Designing a minibinder against ApaG

A phenylalanine on a beta strand lies at the heart of this site on ApaG, a Co2+/Mg2+ efflux protein from a Myxococcales bacterium. Around it are more aromatic rings, charged side chains and a glycine-rich loop.

Target sequence: MSRRQHGILVTARAQYIPEQSDPAQHRWFFAYRVRILNQGHFPAKVLRRHWVISNGRGEVEEIEGEGVIGATPWLPPTAAFEYTSFCPLPTPNGMMRGGLSLVRDDGQEFQVEIPAFELVSSEELLQ

Starting minibinder, 63 residues: RLSGPEEEREREFVEGALRFVSRQAKAQGHRVSDEALLENVFNDHPRYRPYRDDALRVMRREN

The predicted pose of the binder on its target:
Amino acid sequence: MSRRQHGILVTARAQYIPEQSDPAQHRWFFAYRVRILNQGHFPAKVLRRHWVISNGRGEVEEIEGEGVIGATPWLPPTAAFEYTSFCPLPTPNGMMRGGLSLVRDDGQEFQVEIPAFELVSSEELLQ
Amino acid sequence: RLSGPEEEREREFVEGALRFVSRQAKAQGHRVSDEALLENVFNDHPRYRPYRDDALRVMRREN
């Protein structure tokens, strides 16, 4: 699922990683990949990330931090930045949504949403 | 508060997660230090911060 805001297109999706998971210890490991594409006419720099994470018990966690994957990428027009991180859950499924804060070269800050995406364990579905 | 075996399993999980993210960053051509990557991970997952020094030591010890 993707959304274009202020000329910035963000897409995100998750994948269950059984090799990093331990369901017997109630840990399900999801990798998630985010792609940020500047379709606008001006450069922008990614400054901060914000995540809202819910699990299969309805528990919600909020996270905010500087950068993405340890970087604050600068995106001229047509440039893209793609990164992967992880989300462990205590349940075999859940959901993530969030946002990014960016700044233009004139110092104007703006926010773009990261559309909600599901974290679904494929091994749970084989039964 | 975790027991000894539970703490060891959680430490191994955190180390595995950091190796996974480090491999993805390298495959995607990112030029971030292991330290910056770890700080990002522990800001996302503060419950794992007690394992930071051990995890950094393991990531640096590529031998």

That phenylalanine is target F86, and the binder meets it and its surroundings with two helices and their adjoining loops. All structures and effects described here come from computational prediction, and real binding may differ. Each round mutates the reference, meaning the best design so far, and is judged against it.

Round 1. Binder A17, in the first helix, rests against target F29 and F86. What happens when A17S adds a hydroxyl? Result: The calculation has no clear preference, and the reference stays. Serine keeps the contact with F86 but loses F29, while binder R9 gains a hydrogen bond to target Q25. A small polar group seems tolerable here.

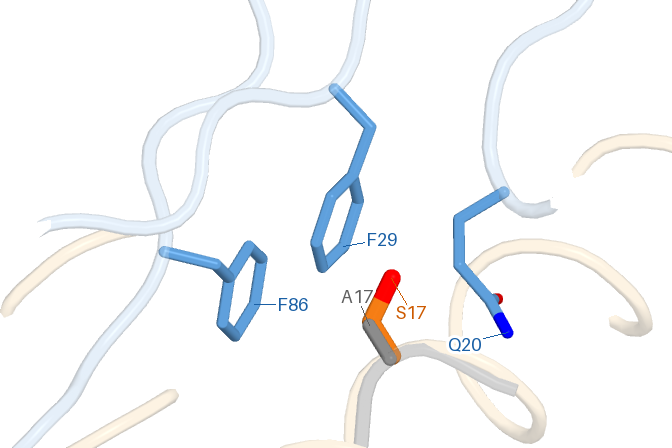
Binder mutation A17S, with the old side chain in gray, the new one in orange, and target Q20, F29 and F86 in blue. Only one of the repeated predictions is pictured each time, with dashes for its possible hydrogen bonds; the description keeps to bonds found in a majority of the models.

Round 2. Binder F20, in the first helix, lies against target I17, F29 and A31, while A36, in the second, grazes target G70. How does F20I+A36F fare? Result: The pair is strongly disfavored by the calculation. I20 touches target I17, E19 and F29, F36 covers target V68, I69 and G70, and the binder shifts position. Either the lost ring or the added bulk could be responsible.

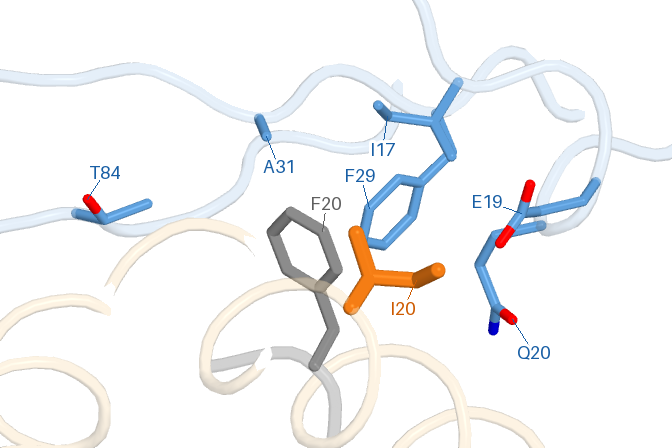
Binder mutation F20I with target I17, E19, F29 and A31.

Round 3. What if F20Q alone places an amide where the binder's ring meets target I17, F29 and A31? Result: The calculation strongly disfavors it. The glutamine only brushes target Q20 and F29, and binder Q28 loses contact with target Y83. A flexible polar chain probably covers this hydrophobic patch poorly.

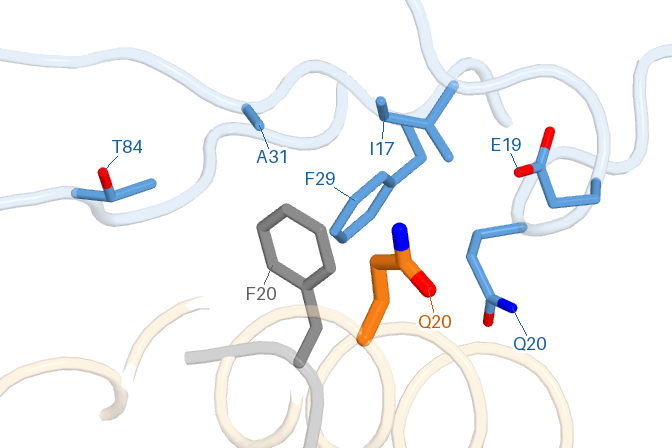
Binder mutation F20Q beside target I17, Q20, F29 and A31.

Round 4. Binder L18, in the first helix, has no consistent contact with the target. Does L18M matter? Result: It is favored by the calculation and enters the reference. Methionine just reaches target F86, and binder N40 trades a hydrogen bond to the backbone of target G70 for one to that of E66. The unbranched chain may fit the interface edge better, though such light contact is a thin explanation.

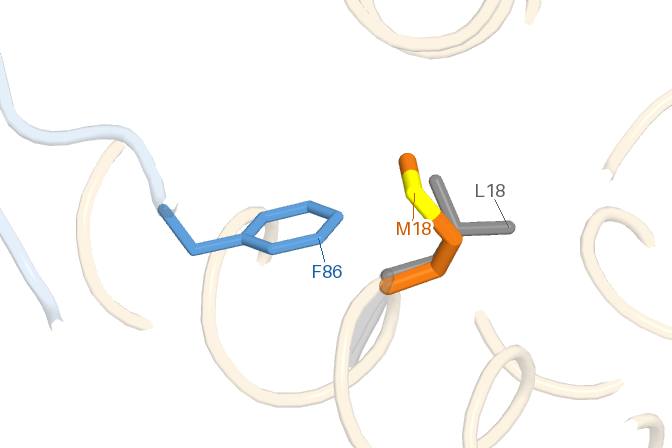
Binder mutation L18M with target F86.

Round 5. Binder N40, in the second helix, hydrogen-bonds to target R49 and the backbone of E66 and I69, and lies against I69 and G70. What does a negative charge do in N40D? Result: The outcome is about even, so asparagine stays. Aspartate forms a salt bridge with R49 and bonds to the backbone of I69 and G70. The cost of stripping water from the charge may offset the new pairing.

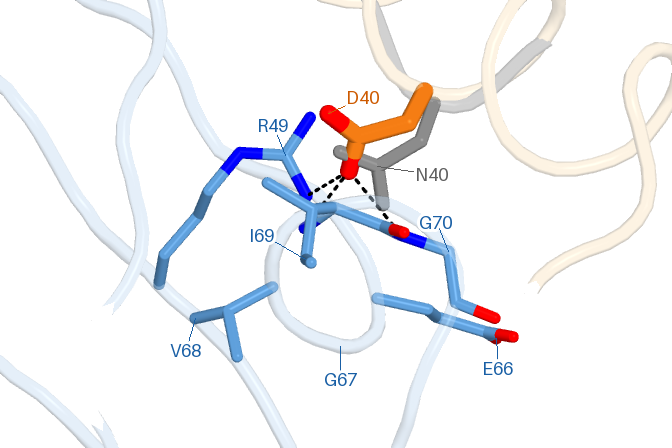
Binder mutation N40D among target R49, E66, I69 and G70.

Round 6. Binder Q24, in the first helix, leans on target T84. What follows from trimming it with Q24A? Result: The calculation is indifferent, and the reference is unchanged. Alanine still touches T84, and binder E10 gains a salt bridge with target R27. The glutamine's amide appears to contribute little.

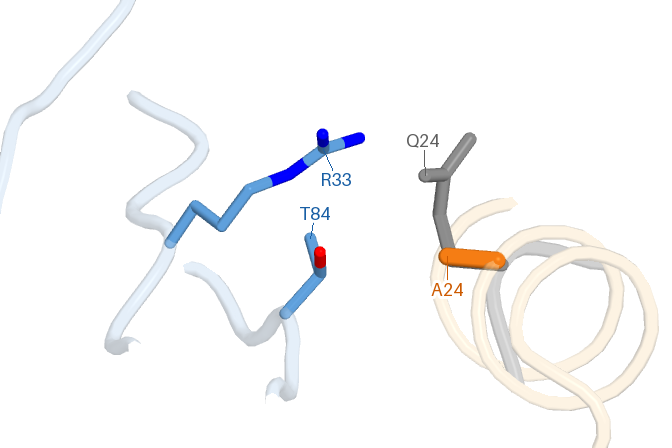
Binder mutation Q24A near target R33 and T84.

Round 7. Binder Q28, late in the first helix, touches target Y83 and hydrogen-bonds to the side chain and backbone of T84. How does the nonpolar Q28L compare? Result: It is neither favored nor disfavored, and is not kept. Leucine gives up the hydrogen bonds and settles against target R33 and Y83. Either the new packing compensates or those bonds are worth little.

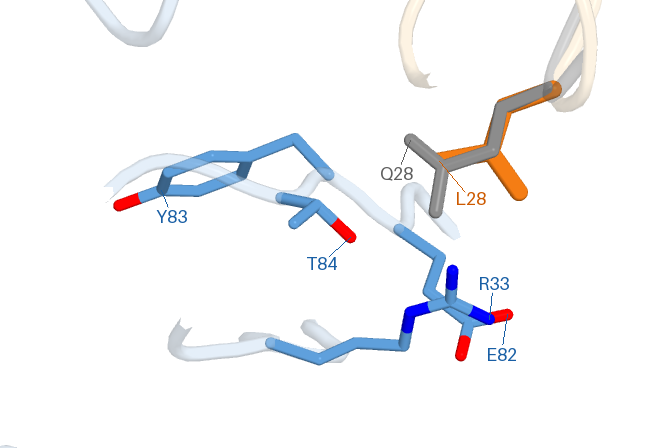
Binder mutation Q28L with target R33, Y83 and T84.

Round 8. Binder M18 grazes target F86, while D44, in the second helix, forms a salt bridge with target R49 and touches I63. What does M18K+D44W do? Result: The calculation disfavors it by a wide margin. K18 has no lasting target contact, and W44 spreads over target Y32, I53, I63, F86, C87 and P88. The salt bridge disappears, as does the bond from the backbone of binder N40 to R49. This round cannot divide the blame between the mutations.

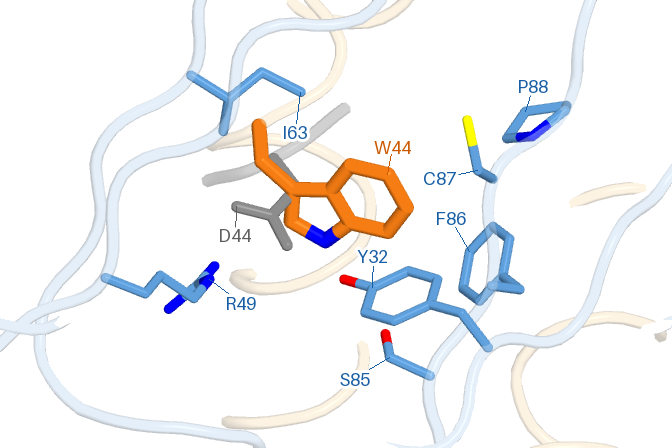
Binder mutation D44W amid target Y32, R49, I63, F86 and P88.

Round 9. With binder M18 left in place, what comes of D44W alone, replacing the aspartate that meets target R49 and I63? Result: It too is strongly disfavored, so the tryptophan is enough to cause a large loss. W44 contacts target Y32, W51, I53 and I63, but the salt bridge goes, along with hydrogen bonds from binder N40 and H45 to the backbone of target I69 and F86, respectively. Added hydrophobic contact apparently cannot repay the disruption of this polar network.

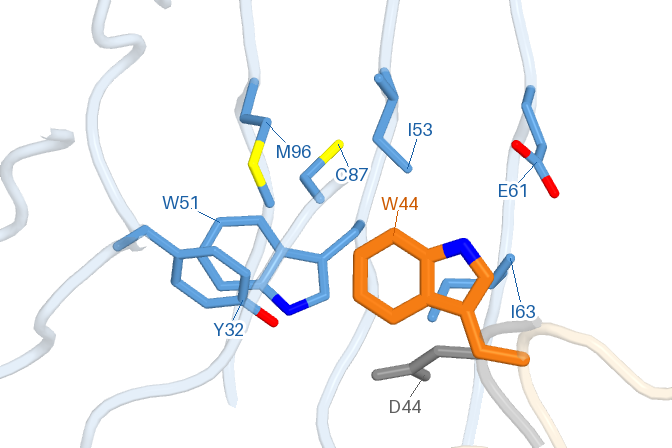
Binder mutation D44W with target Y32, W51, I53 and I63.

Round 10. Binder V21, in the first helix, sits against target S85 and F86, and V32, in the connecting loop, skims target I69, G70 and A71. How does V21P+V32A turn out? Result: The pair is disfavored by the calculation. P21 retains only F86, A32 touches G70, and binder Q28 loses its hold on target Y83 and T84. Proline lacks the backbone hydrogen a helix uses and may distort this one, although its effect is not isolated.

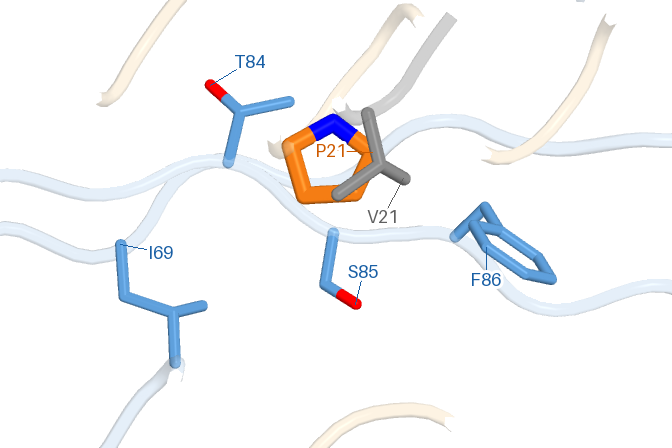
Binder mutation V21P beside target T84, S85 and F86.

Round 11. Binder Q24 rests on target T84. What if Q24N keeps the amide but shortens its reach? Result: The calculation rates the two about equally, and glutamine remains. Asparagine also touches T84, which suggests, as alanine does, that smaller residues serve adequately here.

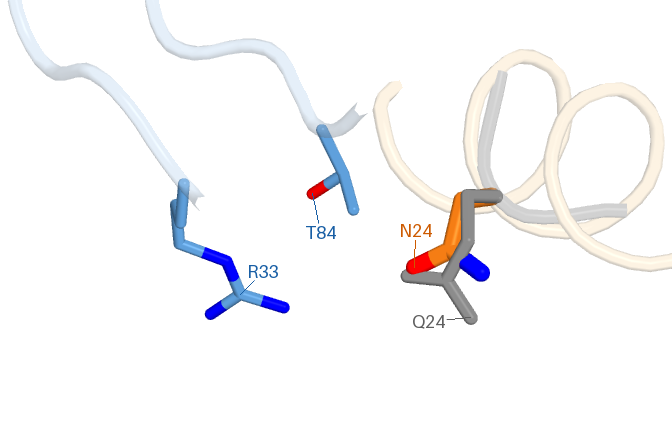
Binder mutation Q24N near target R33 and T84.

Round 12. In the current reference, binder F20 contacts target F29 and A31. How is a smaller, more polar ring received in F20H? Result: It is disfavored, though less severely than glutamine in its round. Histidine holds on to F29 but loses A31. A flat ring may preserve part of the packing, with phenylalanine's size and hydrophobicity supplying the rest.

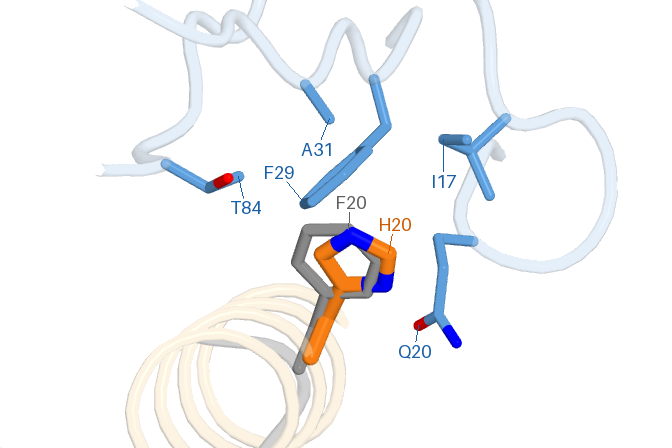
Binder mutation F20H with target F29, A31 and T84.

Round 13. Binder E12 and S22, both in the first helix, make no regular contact with the target. What is the effect of E12K+S22T? Result: The calculation favors the pair, and both join M18 in the reference. Neither new residue engages the target. Elsewhere, binder E10 gains a salt bridge with target R27, binder N40 switches a hydrogen bond from the backbone of target E66 to that of G70, and binder V21 loses target F86. An indirect effect of charge or helix positioning is possible, but the contacts do not settle the cause or which mutation matters.

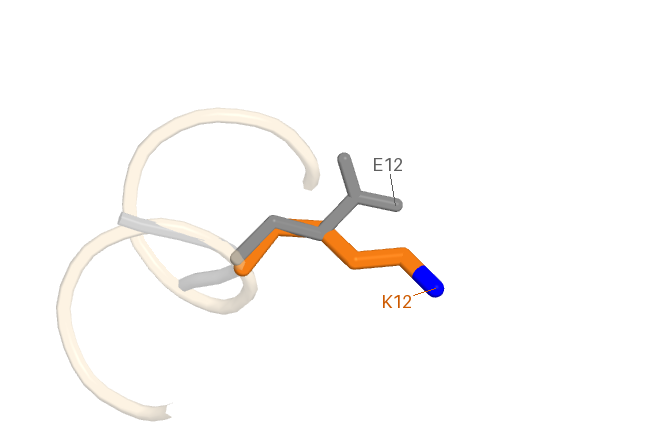
Binder mutation E12K, with no target residue close enough to be drawn.

Round 14. What happens when Q24F puts an aromatic ring where the binder's glutamine touches target T84? Result: The design is strongly disfavored by the calculation. F24 still meets T84, but binder Q28 loses its packing against target Y83 and its hydrogen bonds to T84. Since Q28L gives up those bonds without penalty, a broader displacement by the bulky ring seems the likelier cause.

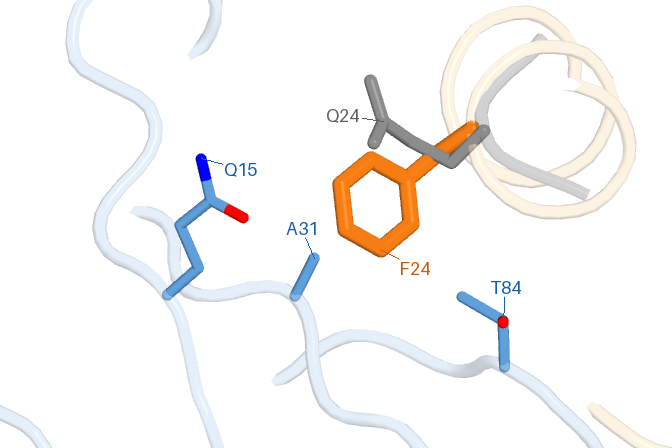
Binder mutation Q24F, with the old binder laid onto the new pose, beside target Q15, A31 and T84.

Round 15. Binder F13, in the first helix, nestles against target R27, F29 and P88. How does another hydrophobic residue compare in F13L? Result: The calculation heavily disfavors it. Leucine keeps only R27, and binder H30 loses contact with target I69. Reaching F29 and P88 probably takes the length and flat face of the ring.

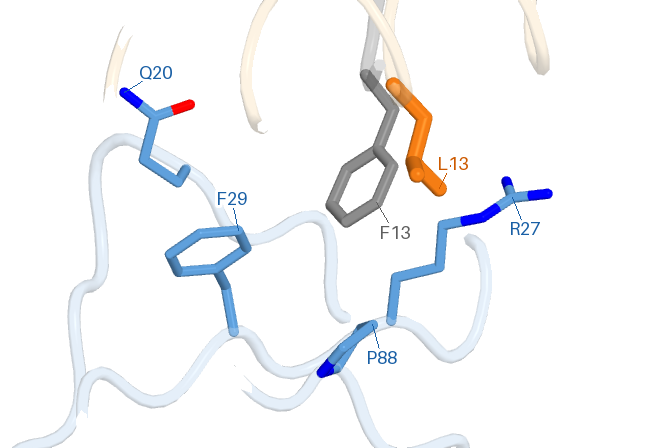
Binder mutation F13L with target R27, F29 and P88.

Round 16. Binder V32, in the connecting loop, now touches target A71. What does an extra carbon bring in V32I? Result: There is no appreciable change, so valine is retained. Isoleucine contacts target I69 and G70 as well as A71, but wider coverage of this loop seems to earn little.

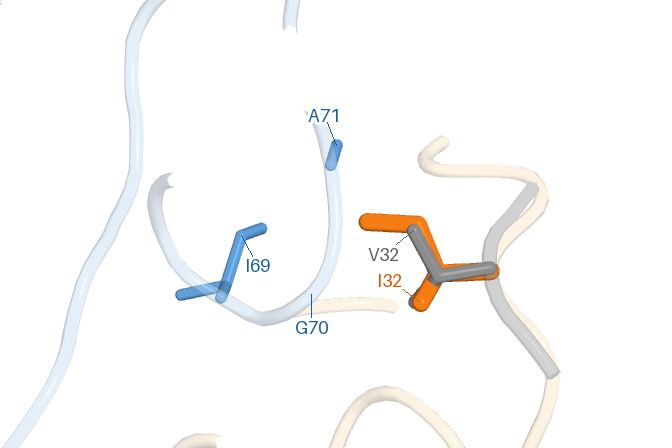
Binder mutation V32I beside target I69, G70 and A71.

Round 17. Binder F20 now lies on target F29, A31 and T84, while N40 touches target I69 and hydrogen-bonds to R49 and the backbone of I69 and G70. Where does F20E+N40Q lead? Result: This combination is strongly disfavored. E20 contacts target I17, Q20 and F29, leaving A31 and T84. Q40 touches target R49, V68 and I69, but hydrogen-bonds only to the I69 backbone. Earlier rounds make the lost ring a plausible cause, and the longer amide may add to the cost.

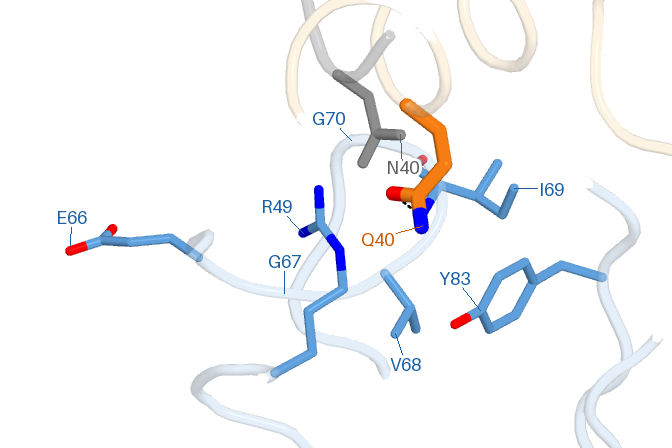
Binder mutation N40Q among target R49, V68, I69 and G70.

Round 18. Binder A36 sits against target G70, and Y48, in the loop after the second helix, against target F86. How does A36G+Y48R fare? Result: It is disfavored by a large margin. G36 only skims G70, and R48 leaves F86 for a faint contact with target P88. Glycine may loosen the helix and arginine may cover the aromatic surface poorly, but the two effects cannot be separated.

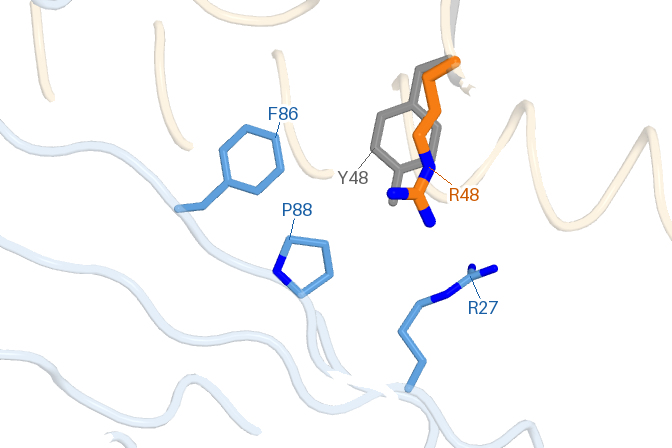
Binder mutation Y48R with target R27, F86 and P88.

The best design overall is the reference from round 13, carrying E12K+L18M+S22T. The calculation favors it over the start and predicts its interface with confidence.

Final sequence: RLSGPEEERERKFVEGAMRFVTRQAKAQGHRVSDEALLENVFNDHPRYRPYRDDALRVMRREN

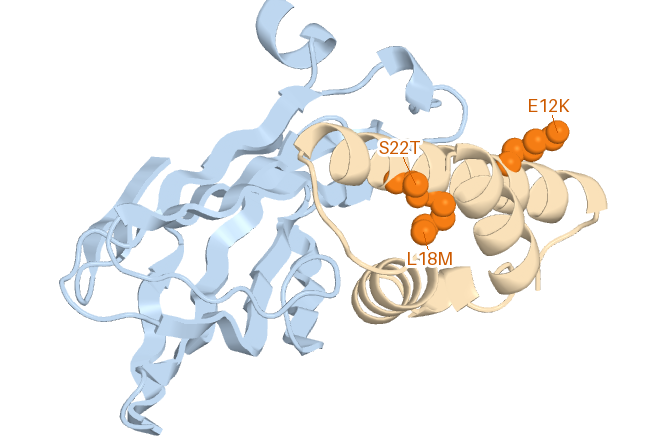
The final complex, with the target in pale blue, the binder in pale orange, and the side chains changed by E12K+L18M+S22T as orange spheres.

What does this target want from a binder? The predictions favor phenylalanine at binder positions 13 and 20, the first against target R27, F29 and P88, the second against F29, A31 and T84. Binder A17, V41, H45 and Y48 surround target F86, although V41 and H45 are untested. Near target R49, they favor short polar side chains: asparagine or aspartate at binder position 40, bonding also to the target's loop backbone, and aspartate at 44 for the salt bridge.

There is latitude for serine at binder position 17, alanine or asparagine at 24, leucine at 28 and isoleucine at 32. The predictions argue against leucine at 13, polar residues at 20 and bulky rings at 24 or 44. Helix-weakening proline at 21 and glycine at 36 are suspect, as is arginine at 48, though each is seen only in a pair. The predicted gains come from methionine at 18 and from lysine at 12 together with threonine at 22, so the calculation favors preserving the aromatic and polar core while adjusting positions with little direct target contact.